# Stepwise mutation of a minibinder against a family I36 peptidase inhibitor

The target was a protein of peptidase inhibitor family I36.

Target sequence: MKTSTTARRGRLRTAFVAALMGASALAGAGTAHAEGNPTAYISSDEDTIMSSQKCAGSSDEFRFRLYYSPNYSGAWVNIGHDIYDMLALKMPYTPATPLRFCPNTGSGSGQAAGNNAASAYNWYDGYSANVYYSAGYKGAYDYVGSRSGVSTLVNTRNDNRSIRFSVSW

Starting binder sequence: MVVIELLYAADEDKFEEVKKKIEEKLEKFKVEDLEIEYEEGGNIYIEFDYDPDNTGKTIKDVVTEVFKVADDYQLAFLAYDVEIEE

Structure prediction before any mutation:
Amino acid sequence: MKTSTTARRGRLRTAFVAALMGASALAGAGTAHAEGNPTAYISSDEDTIMSSQKCAGSSDEFRFRLYYSPNYSGAWVNIGHDIYDMLALKMPYTPATPLRFCPNTGSGSGQAAGNNAASAYNWYDGYSANVYYSAGYKGAYDYVGSRSGVSTLVNTRNDNRSIRFSVSW
Amino acid sequence: MVVIELLYAADEDKFEEVKKKIEEKLEKFKVEDLEIEYEEGGNIYIEFDYDPDNTGKTIKDVVTEVFKVADDYQLAFLAYDVEIEE
């Protein structure tokens, strides 16, 4: 191999590790906004999986949190976009992969979140979410309004497969 | 040729076994400059060069082999990057 590859090596390691350890200002410096727009179009699940907001204890843009246990307890993951199938996120060059609860966030950490969530809290000011029983925004659902939580996802608990956001008012 | 990076959350006690399995599975892909390290904060970092023209196997094929090992050890996928070299 004969190209200058050294400058590109470790790019993922440097940016991602800093974000995971709470130094999340490395990307996005100089831009602030009140909250993300979870209804914005995405062409793949990369924006969900690759975001530094996914496992941040405090997230400005991913303001919907899915929990393993009732009452906002156990492992969690932050979500900031529609998810068509929580068990089969689609990204370039990867197999379909499940959304997982973040590491070191409590009982259920690292487990697949699809069909495995019991509560949700939504701190978006301008958006609500439905948590659906089936992939593709189908079946029974639990509505989670803006600035509110659902302490038990009674319609979808442990059988939740997709999430869709809507403008709330 | 591409540079592939992958990041998984894992308990430290799984690292050496995961590293060995990845090394075994990637041998048939003729990857170059393979680095597998356990990083502070609880992550396994994987980086290598891959040229699909050398093997006839796609970039997705080699990434999928890493995912299969990660699934066997219940690792949490965090991030990846694929960069084309000139």
């Amino acid at each position: 191999m004969k190209t200058s590859t050294t400058a590109r090596r470790g790019r993922l390691r440097t940016a991602f590790v800093a974000a995971l350890m709470g130094a999340s200002a490395l990307a996005g410096a100089g831009t602030a906004h009140a909250e993300g727009n979870p209804t914005a179009y995405i062409s793949s699940d990369e924006d969900t999986i690759m975001s530094s907001q996914k496992c941040a204890g405090s997230s400005d843009e991913f303001r919907f949190r899915l929990y393993y246990s009732p009452n906002y307890s156990g492992a969690w993951v932050n979500i900031g976009h529609d998810i068509y199938d929580m068990l089969a996120l689609k990204m370039p060059y990867t197999p379909a992969t499940p959304l997982r609860f973040c590491p070191n966030t409590g009982s259920g950490s690292g487990q697949a979140a699809g069909n495995n969530a019991a509560s949700a809290y939504n701190w978006y000011d301008g958006y609500s979410a439905n948590v659906y029983y089936s992939a593709g925004y189908k079946g029974a659902y639990d509505y989670v309004g803006s600035r509110s939580g659902v302490s038990t996802l009674v319609n979808t608990r442990n059988d939740n497969r997709s999430i869709r956001f809507s403008v709330s008012w | 040729m591409v540079v592939i990076e992958l990041l998984y959350a894992a308990d430290e006690d799984k690292f050496e076994e995961v590293k060995k399995k990845i090394e075994e599975k990637l041998e048939k892909f003729k990857v170059e400059d393979l680095e597998i390290e356990y990083e502070e904060g609880g992550n396994i970092y994987i980086e290598f060069d891959y040229d699909p023209d050398n093997t006839g196997k796609t970039i997705k094929d080699v990434v999928t082999e890493v995912f299969k090992v990660a699934d066997d050890y219940q690792l949490a996928f965090l991030a990846y990057d694929v960069e084309i070299e000139e």

Every structure and outcome described here was predicted by computation, and none was measured.

## 1. Leu7 to Val

Binder Leu7, in the first strand, only grazed target Leu12 and Phe16. With valine in its place, the design ranked higher, and the mutation was carried forward. Val7 packed against both residues, although binder Glu35 lost its salt bridge to target Arg13. The shorter, β-branched side chain suits a strand and probably let this hydrophobic face of the target helix sit more snugly.

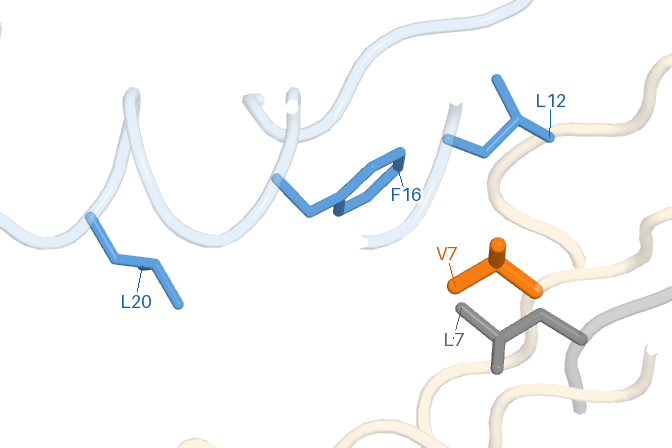
Binder Leu7 to Val, with the old side chain in gray, the new one in orange, and target Leu12, Phe16 and Leu20 in blue. Here and below, any dashes link polar atoms that lie close in one sampled model; the text goes by what most predictions agree on, which may be fewer bonds.

## 2. Glu35 to Trp and Phe67 to Ile

Binder Glu35, in the second strand, now formed a salt bridge with target Arg9, while Phe67, in the second helix, lay against target Thr94, Pro95 and Thr97. The double mutant ranked lower than the best design so far. Trp35 leaned on target Arg13 instead of pairing with Arg9, and Ile67 no longer reached Thr97. Either the lost charge or the shorter reach could have been responsible.

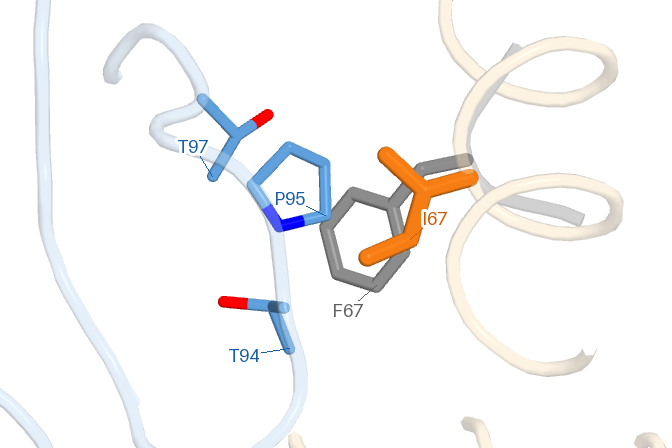
Binder Phe67 to Ile beside target Thr94, Pro95 and Thr97.

## 3. Ala10 to Val

Ala10, in a binder loop, made only glancing contact with target Pro103. Valine was predicted to be damaging. It found no stable partner, and binder Glu5 lost its hydrogen bond to the backbone of target Gly10. A branched residue may have fitted the loop poorly, but the contacts gave no clear explanation.

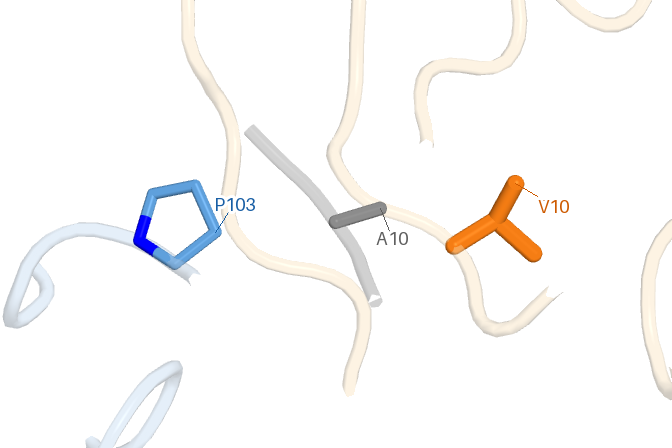
Binder Ala10 to Val near target Pro103.

## 4. Ala76 to Leu and Tyr80 to Ile

Both positions lay in the binder's fourth strand. Ala76 brushed target Cys55 and the stretch from Arg100 to Pro103. Tyr80 rested on target Met91, Pro92 and Thr94 and hydrogen-bonded to the Pro92 backbone. The pair was predicted to be advantageous and joined Val7 in the best design so far.

Leu76 packed against target Lys54, Arg100 and Cys102, while Ile80 kept Met91 and Thr94 but gave up Pro92. Binder Asp71 also gained a hydrogen bond to target Thr97, and binder Gln74 met target Arg100. Leucine plausibly filled space that alanine had left open, although neither mutation was tested alone.

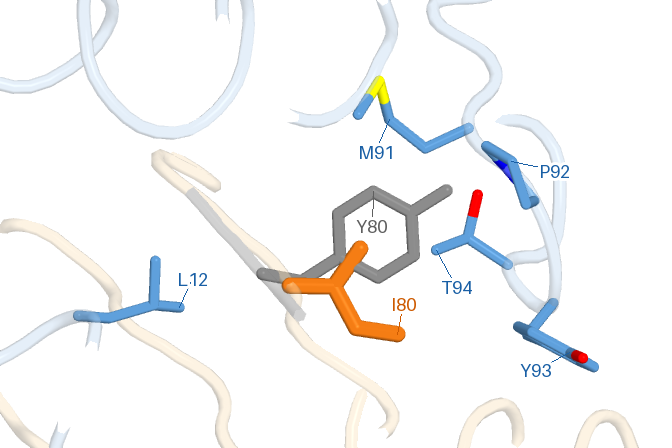
Binder Tyr80 to Ile with target Leu12, Met91, Pro92, Tyr93 and Thr94.

## 5. Ala10 to Arg and Glu86 to Arg

Binder Ala10 skirted target Pro103, and the binder's terminal Glu86 made a backbone hydrogen bond to target Thr3. This step ranked far worse. Arg10 scarcely reached target Asn104, Arg86 held no lasting contact, and binder Ala9 came away from Pro103. Added positive charge may have suited this arginine-rich site poorly, but the two effects could not be separated.

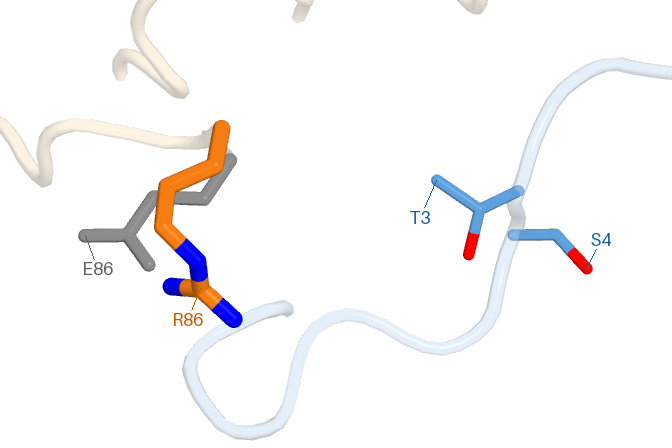
Binder Glu86 to Arg near target Thr3 and Ser4.

## 6. Asp33 to Phe and Leu76 to Arg

Asp33, in a binder loop, formed a salt bridge with target Lys2 and a backbone hydrogen bond to target Arg9. Binder Leu76 sat against target Lys54, Arg100 and Cys102. Replacing both was predicted to be severely damaging, and the binder could not be placed reliably on the target. Removing a charge pair and putting arginine among basic residues were both plausible causes.

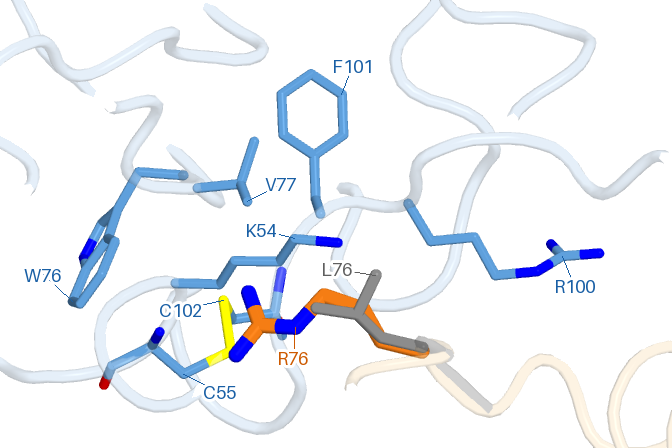
Binder Leu76 to Arg, overlaid on the earlier design's pose, with target residues including Lys54, Arg100 and Cys102.

## 7. Ala9 to Gly

Binder Ala9, in the first strand, rested against target Pro103. The glycine variant ranked far lower. That contact disappeared, as did those of binder Asp71 with target Thr97 and binder Gln74 with target Arg100. Alanine's methyl group probably supplied a small, close-fitting contact, and glycine's flexibility may also have loosened the strand.

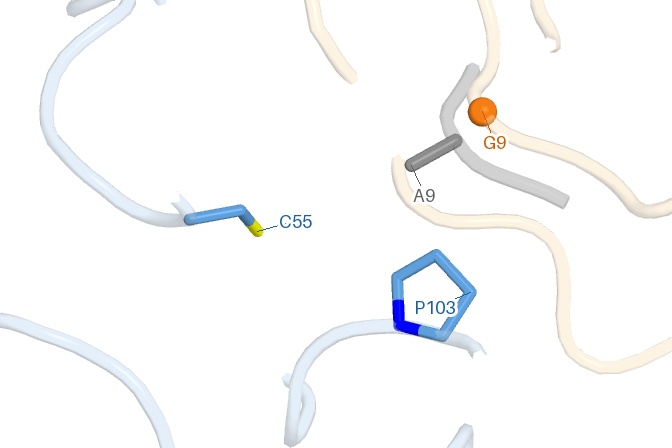
Binder Ala9 to Gly beside target Cys55 and Pro103.

## 8. Glu5 to Lys

In the binder's first strand, Glu5 touched target Gly10 and Leu12 and hydrogen-bonded to the backbone of Arg11, Leu12 and Arg13. Reversing its charge was predicted to be strongly damaging. Lys5 lay against target Leu12 and Phe16 without those bonds, the binder shifted, and binder Glu35 and Glu39 lost their salt bridges. The carboxylate had probably anchored the helix by accepting hydrogen bonds from backbone amides, which lysine's side chain cannot do.

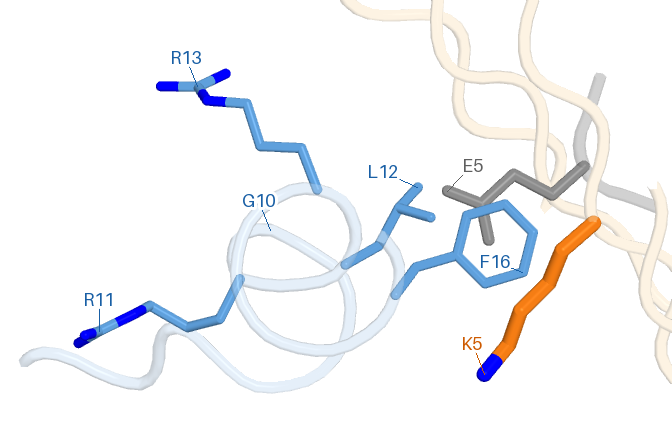
Binder Glu5 to Lys with target Gly10, Arg11, Leu12, Arg13 and Phe16.

## 9. Ala9 to Tyr

Binder Ala9, the neighbour of target Pro103, was next replaced with tyrosine. The result ranked far worse than the best design so far. Tyr9 kept Pro103 and added a hydrogen bond to target Asn104, yet binder Asp71 and Gln74 again lost contacts. The ring may have been too bulky for the surrounding interface to settle. Together with the glycine result, this suggested a narrow size preference.

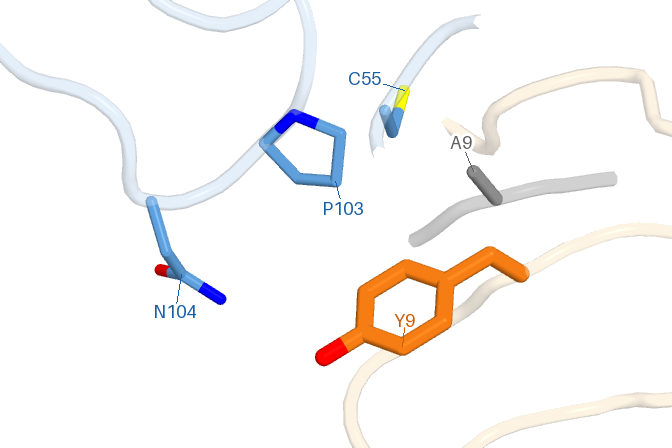
Binder Ala9 to Tyr beside target Cys55, Pro103 and Asn104.

## 10. Val7 to Leu and Ile80 to Tyr

This step restored two starting residues while keeping Leu76. Binder Val7 had contacted target Leu12 and Phe16, and Ile80 had contacted target Met91 and Thr94. The reversion ranked much lower. Tyr80 regained its hydrogen bond to target Pro92, but Leu7 met only Phe16, and binder Glu5 traded its bonds to the target backbone at Leu12 and Arg13 for a bond at Gly10. The smaller, β-branched pair apparently seated the sheet better, though only valine's benefit had been isolated.

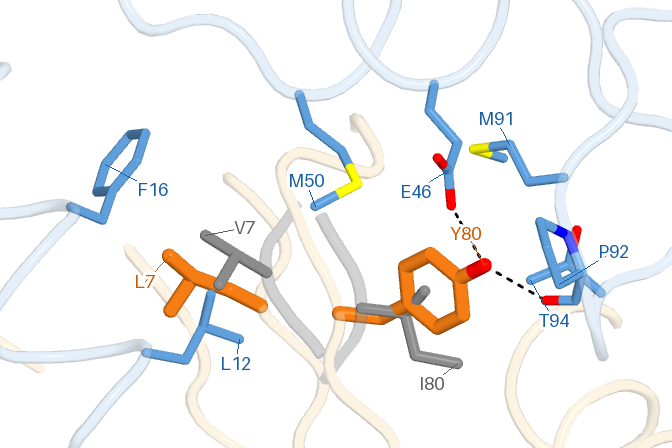
Binder Val7 to Leu and Ile80 to Tyr with target residues including Leu12, Phe16, Met91, Pro92 and Thr94.

## 11. Gln74 to Glu and Ala79 to Asn

Gln74, in a binder loop, touched target Arg100 and Gly110, while Ala79, in the fourth strand, nestled against target Leu12, Phe16 and Thr48. The variant ranked worse. Glu74 retained only Gly110, with no salt bridge to Arg100, and Asn79 moved to target Met50 as the binder shifted and its Glu5 lost hydrogen bonds. A larger, polar residue may have disrupted the hydrophobic patch, although Glu74 could also have contributed.

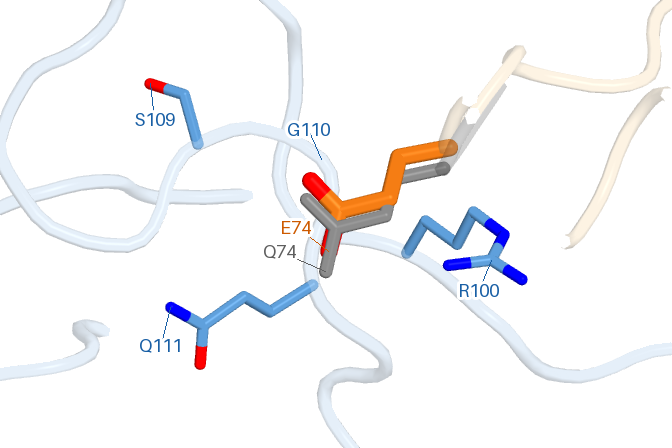
Binder Gln74 to Glu near target Arg100, Ser109, Gly110 and Gln111.

## 12. Phe77 to Trp

Binder Phe77, in the fourth strand, packed against target Met91 and Thr97 and made a backbone hydrogen bond to target Lys54. Tryptophan was predicted to be tolerated, ranking about the same, and was not adopted. It preserved these contacts and also reached target Leu89, Lys90 and Thr94. Phenylalanine apparently already supplied what this position needed.

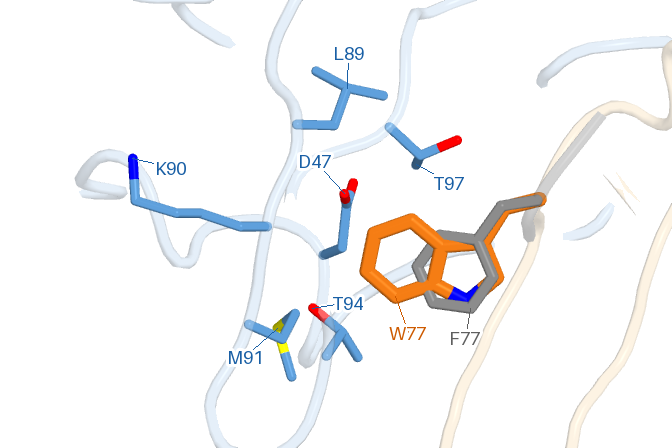
Binder Phe77 to Trp with target Asp47, Leu89, Lys90, Met91, Thr94 and Thr97.

## 13. Val7 to Ile and Phe67 to Gly

Binder Val7 faced target Leu12 and Phe16, and binder Phe67 covered target Thr94, Pro95 and Thr97. With both mutated, the design ranked far lower, and no dependable binding arrangement emerged. Glycine removed a broad aromatic surface and may have destabilized the binder's helix, while isoleucine may have crowded position 7. Their separate effects remained unknown.

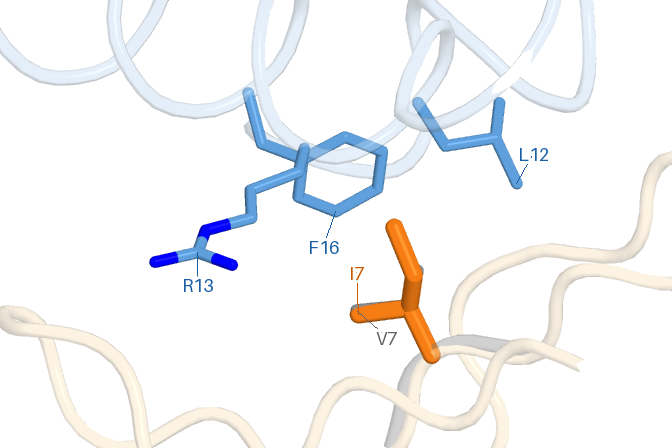
Binder Val7 to Ile, overlaid on the earlier design's pose, with target Leu12, Arg13 and Phe16.

## 14. Asp81 to Ala and Ile84 to Gly

In the binder's fourth strand, Asp81 paired with target Arg11 and touched Leu12, but also lay near the target's like-charged Asp45. Binder Ile84 hardly met target Arg8. The ranking was essentially unchanged, and neither mutation was kept. Ala81 still touched Leu12, while Gly84 had no consistent contact. Relief of the repulsion from Asp45 may have offset the lost salt bridge.

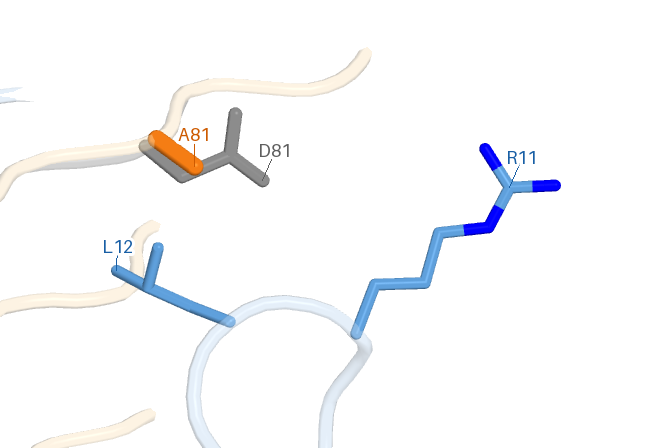
Binder Asp81 to Ala beside target Arg11 and Leu12.

## 15. Met1 to Leu

Met1, at the binder's amino terminus, had no persistent contact with the target. The leucine variant ranked about level with the best design so far and was not retained. Leu1 likewise found no partner, which probably explained the lack of effect.

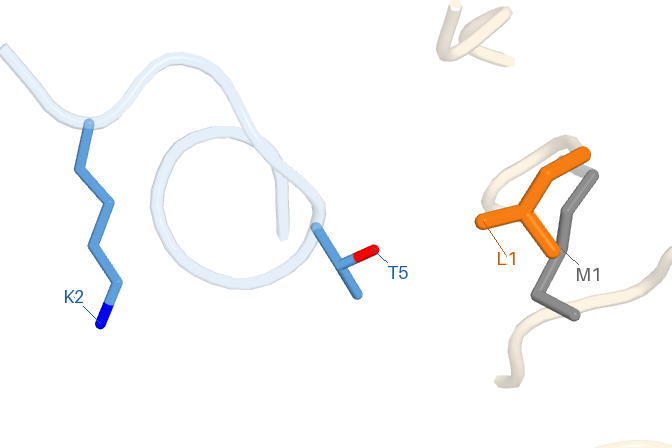
Binder Met1 to Leu with target Lys2 and Thr5.

## The final design and what the predictions favored

The best design overall came from step 4 and ranked far higher than the start. It carried Leu7 to Val, Ala76 to Leu and Tyr80 to Ile.

Final binder sequence: MVVIELVYAADEDKFEEVKKKIEEKLEKFKVEDLEIEYEEGGNIYIEFDYDPDNTGKTIKDVVTEVFKVADDYQLLFLAIDVEIEE

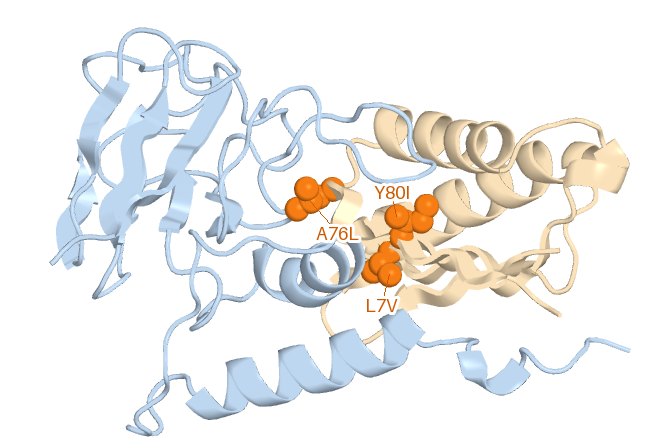
The final complex, with the target in pale blue, the binder in pale orange and the side chains that differ from the start as orange spheres.

At the target helix bearing Leu12 and Phe16, the predictions favored a carboxylate at binder position 5 to engage the backbone, alongside compact hydrophobic residues, Val7 and probably Ala79. Acidic binder residues, including Asp33, Glu35, Glu39, Glu47 and Glu83, complemented the target's Lys2, Arg8, Arg9, Arg11 and Arg13.

Across the target loop from Met91 to Pro103, the favored binder offered mainly nonpolar side chains: alanine at position 9, Leu76 and Ile80 as a pair, an aromatic ring at 77, and probably Phe67, which was only ever changed alongside another residue. Positions 1, 81 and 84 accepted the substitutions tried.

The predictions argued against lysine at binder position 5, glycine or a large ring at 9, and valine at 10. Less directly, paired mutations discouraged adding arginine, removing the acids at 33 and 35, shrinking Phe67 or making position 79 polar.